# Reading a Minibinder Interface on a CheW-like Domain, Mutation by Mutation

The target is a CheW-like domain-containing protein from Nitrospirota.

Target sequence: MTAGYLVFLLSGWLFGVPLGGALEIIPRRRSRRVPLAYSYVQGLIDYRGTIYPVFNLAQRLSLKVRDRIGFSAEEEQGGPEESMLLLEVSKNPFAIEVDRVSRMTKFDALAPSPAEAAGVDVQYIKGLAYEQNDEIIILDFERLFFHGS

Starting binder design: KKLSEEEQRKELIKLLAELLSGIYGFDPEKQKQKLKTLPVKPPKVSPEEFRRRAKKVKSSKEKQELLKEIYKDAFDKDFDFDSLFSEEDEDQ

Co-folded model of the target and the binder:
Amino acid sequence: MTAGYLVFLLSGWLFGVPLGGALEIIPRRRSRRVPLAYSYVQGLIDYRGTIYPVFNLAQRLSLKVRDRIGFSAEEEQGGPEESMLLLEVSKNPFAIEVDRVSRMTKFDALAPSPAEAAGVDVQYIKGLAYEQNDEIIILDFERLFFHGS
Amino acid sequence: KKLSEEEQRKELIKLLAELLSGIYGFDPEKQKQKLKTLPVKPPKVSPEEFRRRAKKVKSSKEKQELLKEIYKDAFDKDFDFDSLFSEEDEDQ
């Protein structure tokens, strides 16, 4: 079955999240620090009565900055820059900061990932999608942040 | 069969740590150590009942309300996020 994805840019890499888990795109805002949290927790926000832990995805992935995304990248046609993306996976709302929300798109199936893509271990990757000249990495957010359940 | 009071206390603390981790991103091992140092009265509601309710949670708001209820049962006071930490914890 074809699935829709929200595509975003982070540190020069393109990632996708299923649209069913993409709640809202908001401007970045300050978060309250959380003592005793995982190192990748930037803080908490209270957005319209719901608490969202803000996760540092680039830190969690140990993501190296990519100097350029290929010349086919849609830098001028993307969505808002320097945004916070509100997500929900397995009934766990959370937020991440992204460099830009790029677009929404659909894929029938994901390609298998090599042992790593963008330096990210394959255990955290659901698969790869390709659109024109763009490689889009579909992450397993549950494994990244919620440890599988 | 009914868990002993000590077993019920341990299960309640475990569930509370899991909810705090899922809602706030707390590291469950760090949080469990902190919770072990707090007094916990005998639970009024069985940990099995709370865990069953946790499995039925359908939204973030329901999860947060369950956390507050478990906290109240365990500590006999309203949940207060700031009371979980000392100033030393906040400086990490």
């Amino acid at each position: 079955m074809t699935a829709g994805y929200l595509v975003f840019l982070l540190s020069g890499w393109l990632f996708g999240v299923p649209l069913g888990g993409a709640l809202e795109i908001i401007p970045r805002r300050r978060s309250r620090r959380v003592p005793l949290a995982y190192s990748y927790v930037q803080g908490l926000i209270d957005y319209r009565g719901t608490i969202y832990p803000v996760f540092n995805l680039a830190q969690r992935l140990s993501l190296k900055v990519r100097d350029r995304i290929g010349f086919s990248a849609e830098e001028e046609q993307g969505g808002p820059e320097e945004s916070m993306l509100l997500l929900e996976v397995s009934k766990n709302p959370f937020a991440i900061e992204v460099d830009r929300v790029s677009r929404m798109t659909k894929f029938d199936a994901l390609a298998p990932s090599p042992a790593e893509a963008a330096g990210v271990d394959v255990q955290y990757i659901k698969g790869l999608a390709y659109e024109q000249n763009d490689e889009i990495i579909i992450l397993d957010f549950e494994r990244l942040f919620f440890h599988g359940s | 069969k009914k868990l002993s009071e000590e077993e019920q206390r341990k299960e309640l603390i475990k569930l509370l740590a899991e909810l705090l981790s899922g809602i706030y991103g707390f590291d469950p091992e760090k949080q469990k150590q902190k919770l072990k140092t707090l007094p916990v009265k005998p639970p009024k509601v069985s940990p099995e009942e709370f865990r069953r309710r946790a499995k039925k949670v359908k939204s973030s708001k329901e999860k947060q309300e369950l956390l507050k209820e478990i906290y109240k049962d365990a500590f006999d006071k309203d949940f207060d996020f700031d009371s979980l930490f000392s100033e030393e914890d906040e400086d990490q």

Everything below, structures and outcomes alike, is the output of a structure prediction model and has not been tested by experiment.

## The first two helices

The first mutant is L38K, compared with the starting design, which serves as the baseline until a mutant is predicted to improve on it. L38 sits in the binder's helix 2 and has no steady contact with the target. The mutation is predicted to be deleterious, so the baseline stays as it is. The model does not settle on a reliable placement for K38, so no new contacts can be read. Since L38 does not touch the target, its value may lie inside the binder, where a greasy leucine can be buried and a charged lysine is poorly suited.

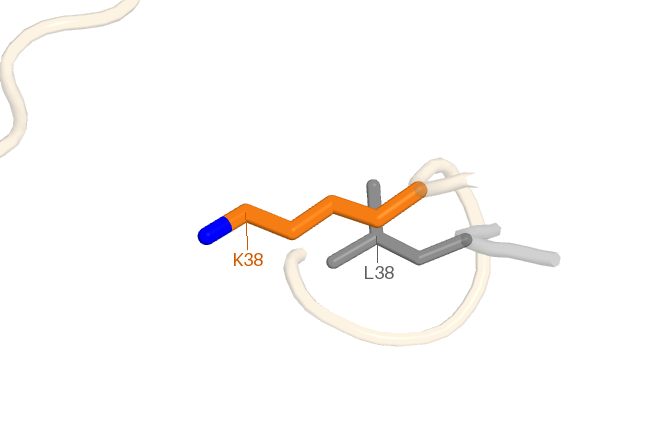
Close-up of L38K, with the old side chain in gray and the new one in orange; target residues would be blue, but none is close enough to be drawn. The close-ups each come from a single predicted structure, whose polar contacts are dashed; the text follows the consensus of the predictions, so the two can differ.

I23V trims a side chain in the binder's helix 1. I23 only grazes the target's I51 and P53. Predicted affinity is lower for this mutant, and the baseline is kept. The complex is again not modelled with confidence. Valine is as nonpolar as isoleucine but slightly smaller, so a small loss of packing is a plausible cause, though the light contact at I23 does not demonstrate it.

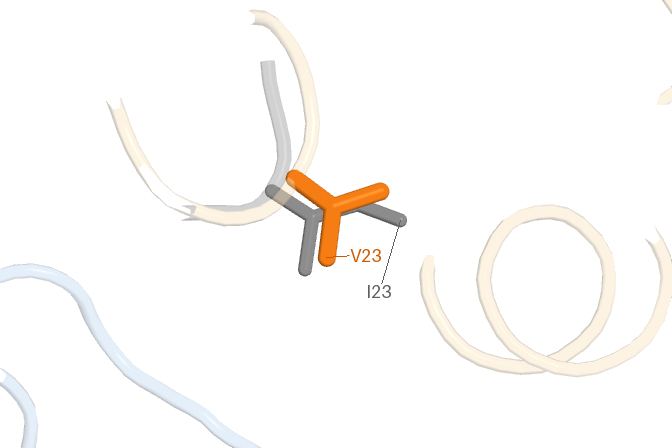
Close-up of I23V, with no target residue close enough to be drawn.

## The loops facing R32 to Y38

The next mutant combines two mutations, D27L and F85A. D27 lies in the loop after helix 1, where its backbone hydrogen-bonds with the backbone of the target's L36 and its side chain rests against Y38. F85 lies in a later loop and packs on the target's P35 and L36. Together the mutations are predicted to impair binding, and the baseline does not change. No dependable pose emerges. Alanine is much smaller than phenylalanine and would cover less of P35 and L36, but the pair alone cannot show how much each mutation contributes.

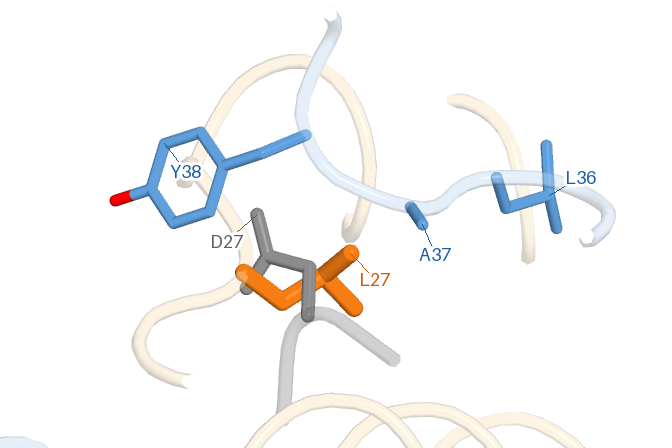
Close-up of D27L in the double mutant, with the target's L36, A37 and Y38.

D82K reverses a charge in the same loop as F85. D82 forms a salt bridge with the target's R32. The change is predicted to be deleterious, and the baseline stands. The model offers no trustworthy contacts for K82, but the chemistry is simple: lysine cannot form a salt bridge with arginine, and two positive charges repel. This stretch of the target is also rich in arginine, which probably makes a positive side chain less welcome still.

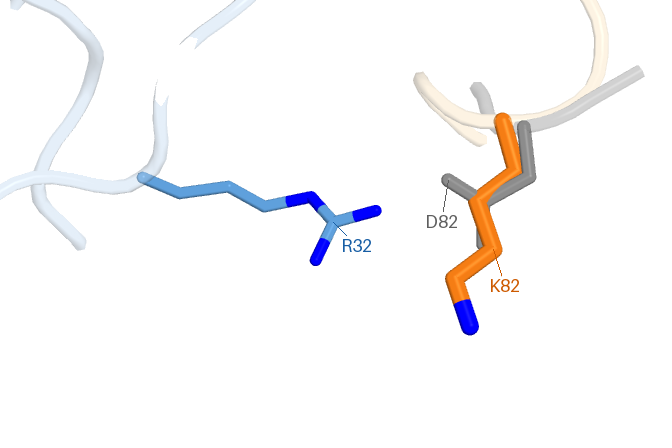
Close-up of D82K, with the target's R32.

D27L is now made alone, with F85 left in place. As before, D27 offers a backbone hydrogen bond to L36 and packing against Y38. The single mutant is also predicted to bind less well than the baseline, which is retained. With F85 intact, D27L is therefore enough to lower the prediction, although the role of F85 remains unmeasured. The pose is uncertain here too. Leucine removes a negative charge and adds a greasy surface, a likely poor exchange in a polar loop.

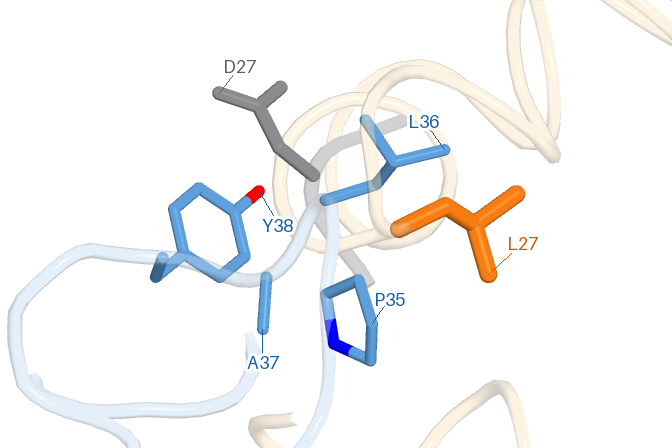
Close-up of D27L, laid onto the earlier design's pose, with the target's P35, L36, A37 and Y38.

## Helix 3, helix 4 and the end of helix 1

K55W places a large aromatic ring on the binder's helix 3, where K55 has no steady contact with the target. This mutant is predicted to be deleterious, and the baseline carries on unaltered. W55 has no reliable modelled position, and the contacts do not explain the result. An exposed tryptophan may simply be a burden when no target surface is there to receive it.

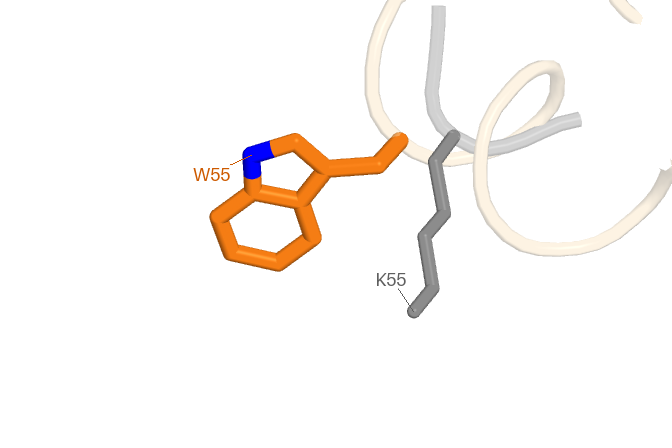
Close-up of K55W, with no target residue close enough to be drawn.

G22N and K63R come together. G22, near the end of the binder's helix 1, just brushes the target's N92 and F146. K63, on helix 4, hydrogen-bonds to N92. The double mutant is predicted to improve binding, so N22 and R63 both enter the baseline. In the model, N22 packs on F146 and its side chain hydrogen-bonds to the backbone of H147, while the R63 side chain hydrogen-bonds to the backbone of K91. F26 also gains packing on P35 and L36. Asparagine supplies a polar side chain where glycine has none, which probably helps, but the two mutations are not separated and must share the credit.

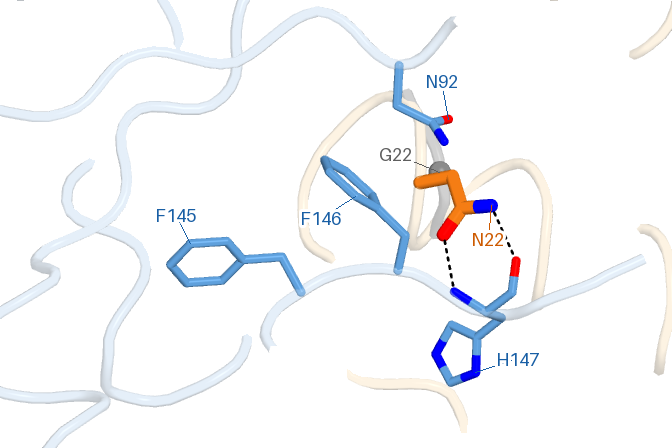
Close-up of G22N, with the target's N92, F145, F146 and H147.

## The 81–85 loop and helix 4

S83G affects a loop residue lying between D82 and F85. S83 itself makes no steady contact with the target. Predicted affinity is higher, and G83 joins the baseline. Yet G83 makes no steady contact either, and a hydrogen bond from the K30 side chain to the backbone of the target's A37 disappears. The contacts therefore do not account for the gain; glycine's greater flexibility might ease the loop, but that is a guess.

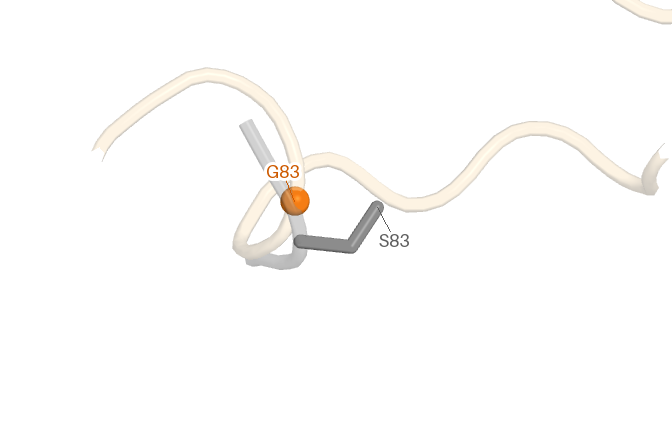
Close-up of S83G, with no target residue close enough to be drawn.

S60G removes a small side chain from helix 4, where S60 packs on the target's P93. The effect is predicted to be neutral, and the baseline remains in place. G60 only skims T50, E88, K91 and P93. Elsewhere, D27 packs on A37, and the side chains of K30 and Q64 hydrogen-bond to the backbones of A37 and I51, while P28 loses its packing on H147. Serine is small to begin with, so its side chain probably contributes little here.

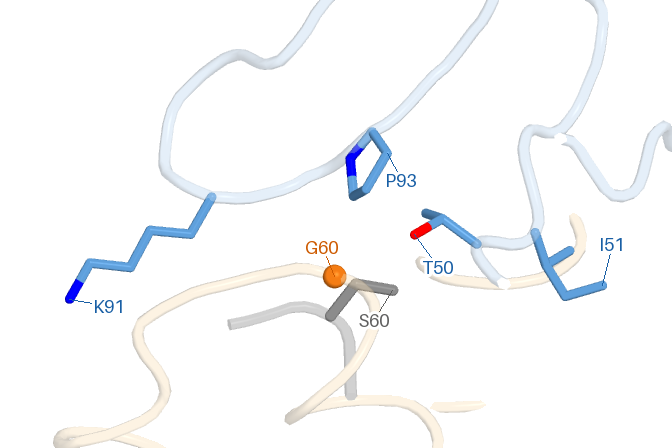
Close-up of S60G, with the target's T50, I51, K91 and P93.

## Helix 1 and the loop that follows

F26W exchanges one aromatic residue for a larger one in the loop after helix 1. F26 packs on the target's V34, P35 and L36. The mutation is predicted to impair binding severely, and the baseline is untouched. W26 hydrogen-bonds through its side chain to the backbone of P35, but the former packing is gone. K30 regains its bond to the backbone of A37, whereas S21 and P28 lose contact with H147, and K55 with S149. The likely reason is size: the larger ring does not appear to fit where phenylalanine does.

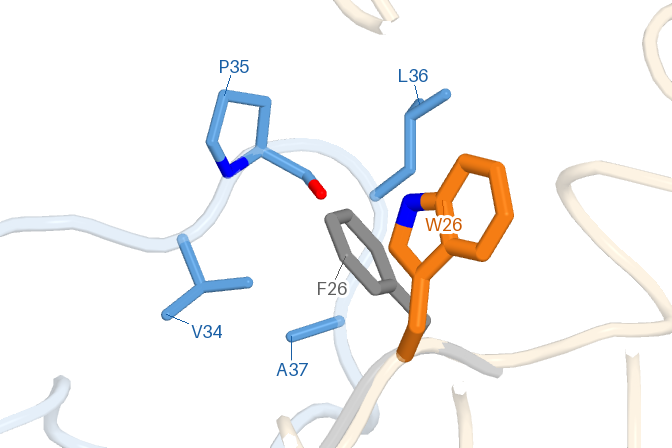
Close-up of F26W, with the target's V34, P35, L36 and A37.

S21H and R63E are introduced as a pair. S21, on the binder's helix 1, hydrogen-bonds to the target's H147; R63, on helix 4, hydrogen-bonds to N92 and to the backbone of K91. The pair is predicted to be strongly deleterious, leaving the baseline as it was. Neither new residue has a believable modelled contact. Histidine is much bulkier than serine, and glutamate reverses arginine's charge, so either could disturb this edge. Their separate effects cannot be told apart.

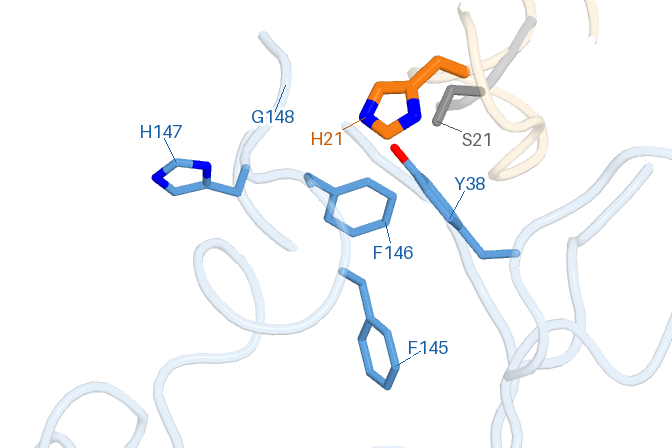
Close-up of S21H, with the target's Y38, F145, F146, H147 and G148.

G25V adds a branched side chain to the loop after helix 1, where the backbone of G25 hydrogen-bonds with the backbone of the target's Y38. Predicted affinity is far lower, and the baseline holds. V25 keeps that bond and packs on V41, P53 and F55, but the whole pose shifts. L20 now reaches V34 and L44, and Y24 reaches P53, while S21 and N22 lose their contacts with F146 and H147. Valine's bulk probably forces the shift, and the new greasy contacts do not compensate in the prediction.

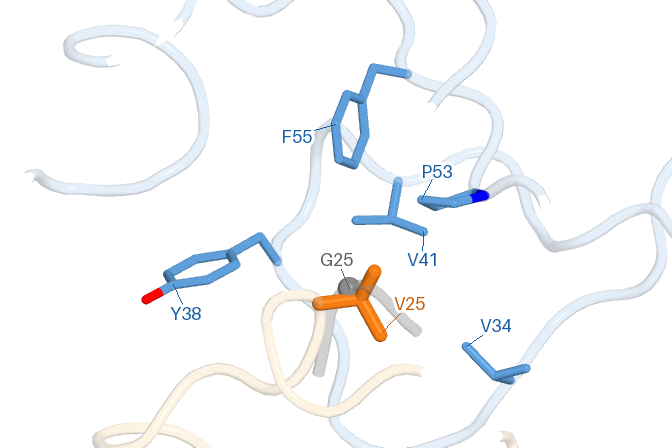
Close-up of G25V, with the target's V34, Y38, V41, P53 and F55.

## Helix 2 and its partner, helix 4

Q31M changes a polar residue on helix 2 that lightly touches the target's L36. The mutant is predicted to be beneficial, and M31 becomes part of the baseline. M31 touches L36 just as lightly. A less polar side chain suits a leucine neighbor, but so faint a contact hardly explains the improvement.

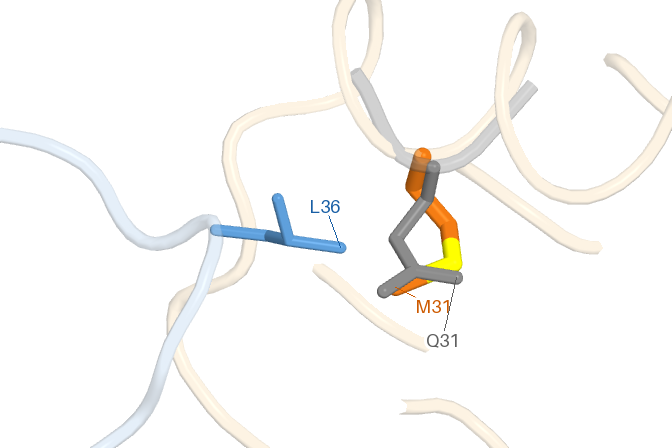
Close-up of Q31M, with the target's L36.

K30E and S60A are made together. K30, on helix 2, packs on L36, and S60, on helix 4, packs on P93. The combination is predicted to be deleterious, and the baseline is not replaced. E30 and A60 keep those contacts, and F26 adds packing on A37. The losses lie elsewhere: E18 and S21 no longer contact H147, and N22 no longer packs on F146. Reversing the charge at K30 is the more drastic change, but this mutant does not assign the blame.

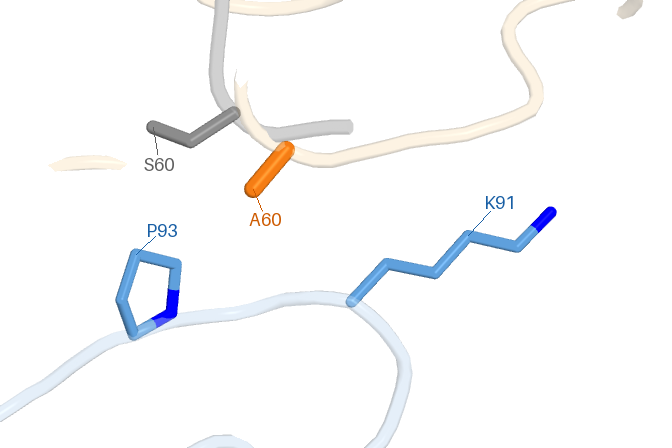
Close-up of S60A in the double mutant, with the target's K91 and P93.

S60A is then made alone, with K30 restored. S60 again starts out packed on P93. The prediction is neutral, with no change to the baseline. A60 packs on P93 as serine does, and R63 additionally packs on K91. Alanine is about as small as serine, so similar behavior is reasonable.

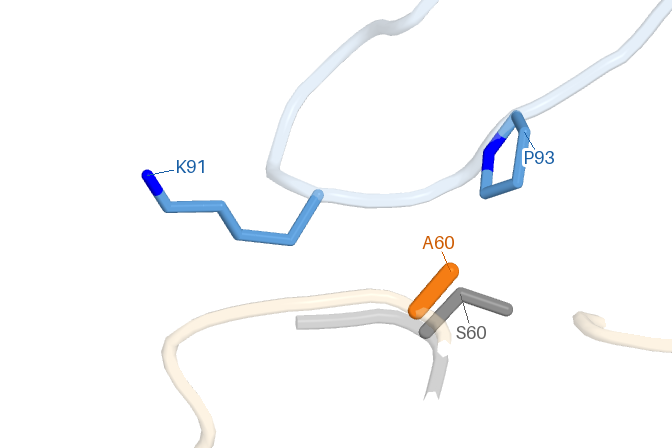
Close-up of S60A, with the target's K91 and P93.

K30E is also made alone, with S60 in place. K30 packs on L36. Binding is predicted to be impaired, and the baseline is kept. E30 still packs on L36, F26 and F85 gain packing on A37 and V34, and S60 hydrogen-bonds to E88. Even so, the contacts of E18, S21 and N22 with F146 and H147 vanish, as in the double mutant. Charge reversal is the likely trigger, though the contacts do not show how it acts.

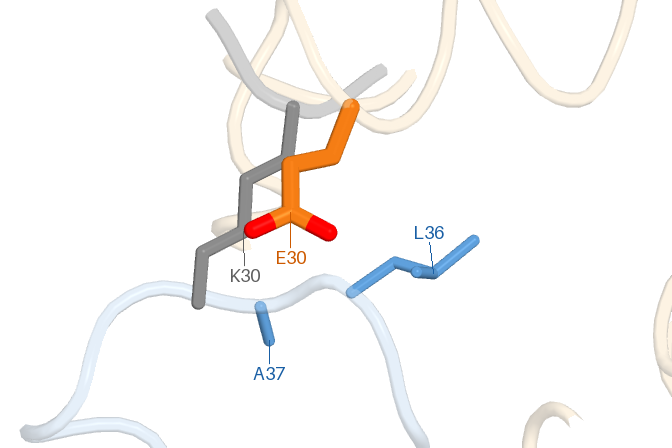
Close-up of K30E, with the target's L36 and A37.

## The final complex

The best design overall carries G22N, K63R, S83G and Q31M, and its predicted affinity is far higher than that of the starting design.

Final binder sequence: KKLSEEEQRKELIKLLAELLSNIYGFDPEKMKQKLKTLPVKPPKVSPEEFRRRAKKVKSSKERQELLKEIYKDAFDKDFDFDGLFSEEDEDQ

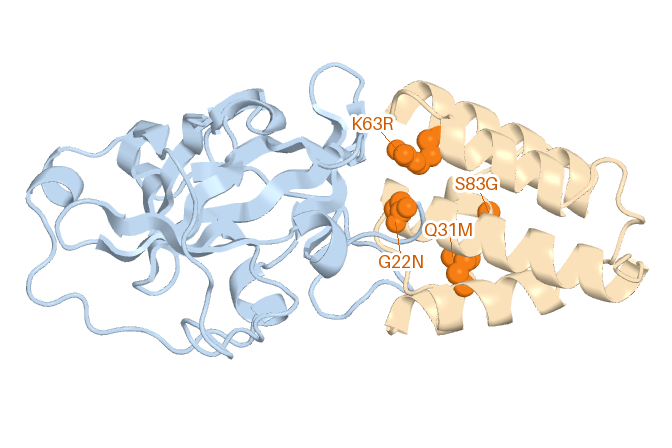
The whole final complex, with the target in pale blue, the binder in pale orange and the side chains that differ from the start as orange spheres.

## What this target wants from a binder

The predictions favor a binder that covers the target's V34 to Y38 stretch with a closely fitted loop. Position 26 needs phenylalanine, not the larger tryptophan; position 25 needs glycine, because valine shifts the pose; and position 27 favors aspartate over leucine. F85 packs on P35 and L36, but its importance is untested on its own.

Charge matters around this stretch. A negative residue at 82 suits R32, and lysine there is predicted to be harmful. At position 30, lysine is favored over glutamate, even though both pack on L36.

At the edge formed by K91, N92, F146 and H147, the predictions favor polar side chains that can hydrogen-bond: S21, N22 and R63. The evidence is shared, since N22 arrived with R63, and S21H was tried only with R63E.

Position 60 tolerates serine, glycine or alanine beside P93. Away from the main contacts, the predictions favor keeping L38, I23 and K55 over lysine, valine and tryptophan respectively. G83 and M31 are favored too, for reasons the contacts leave open.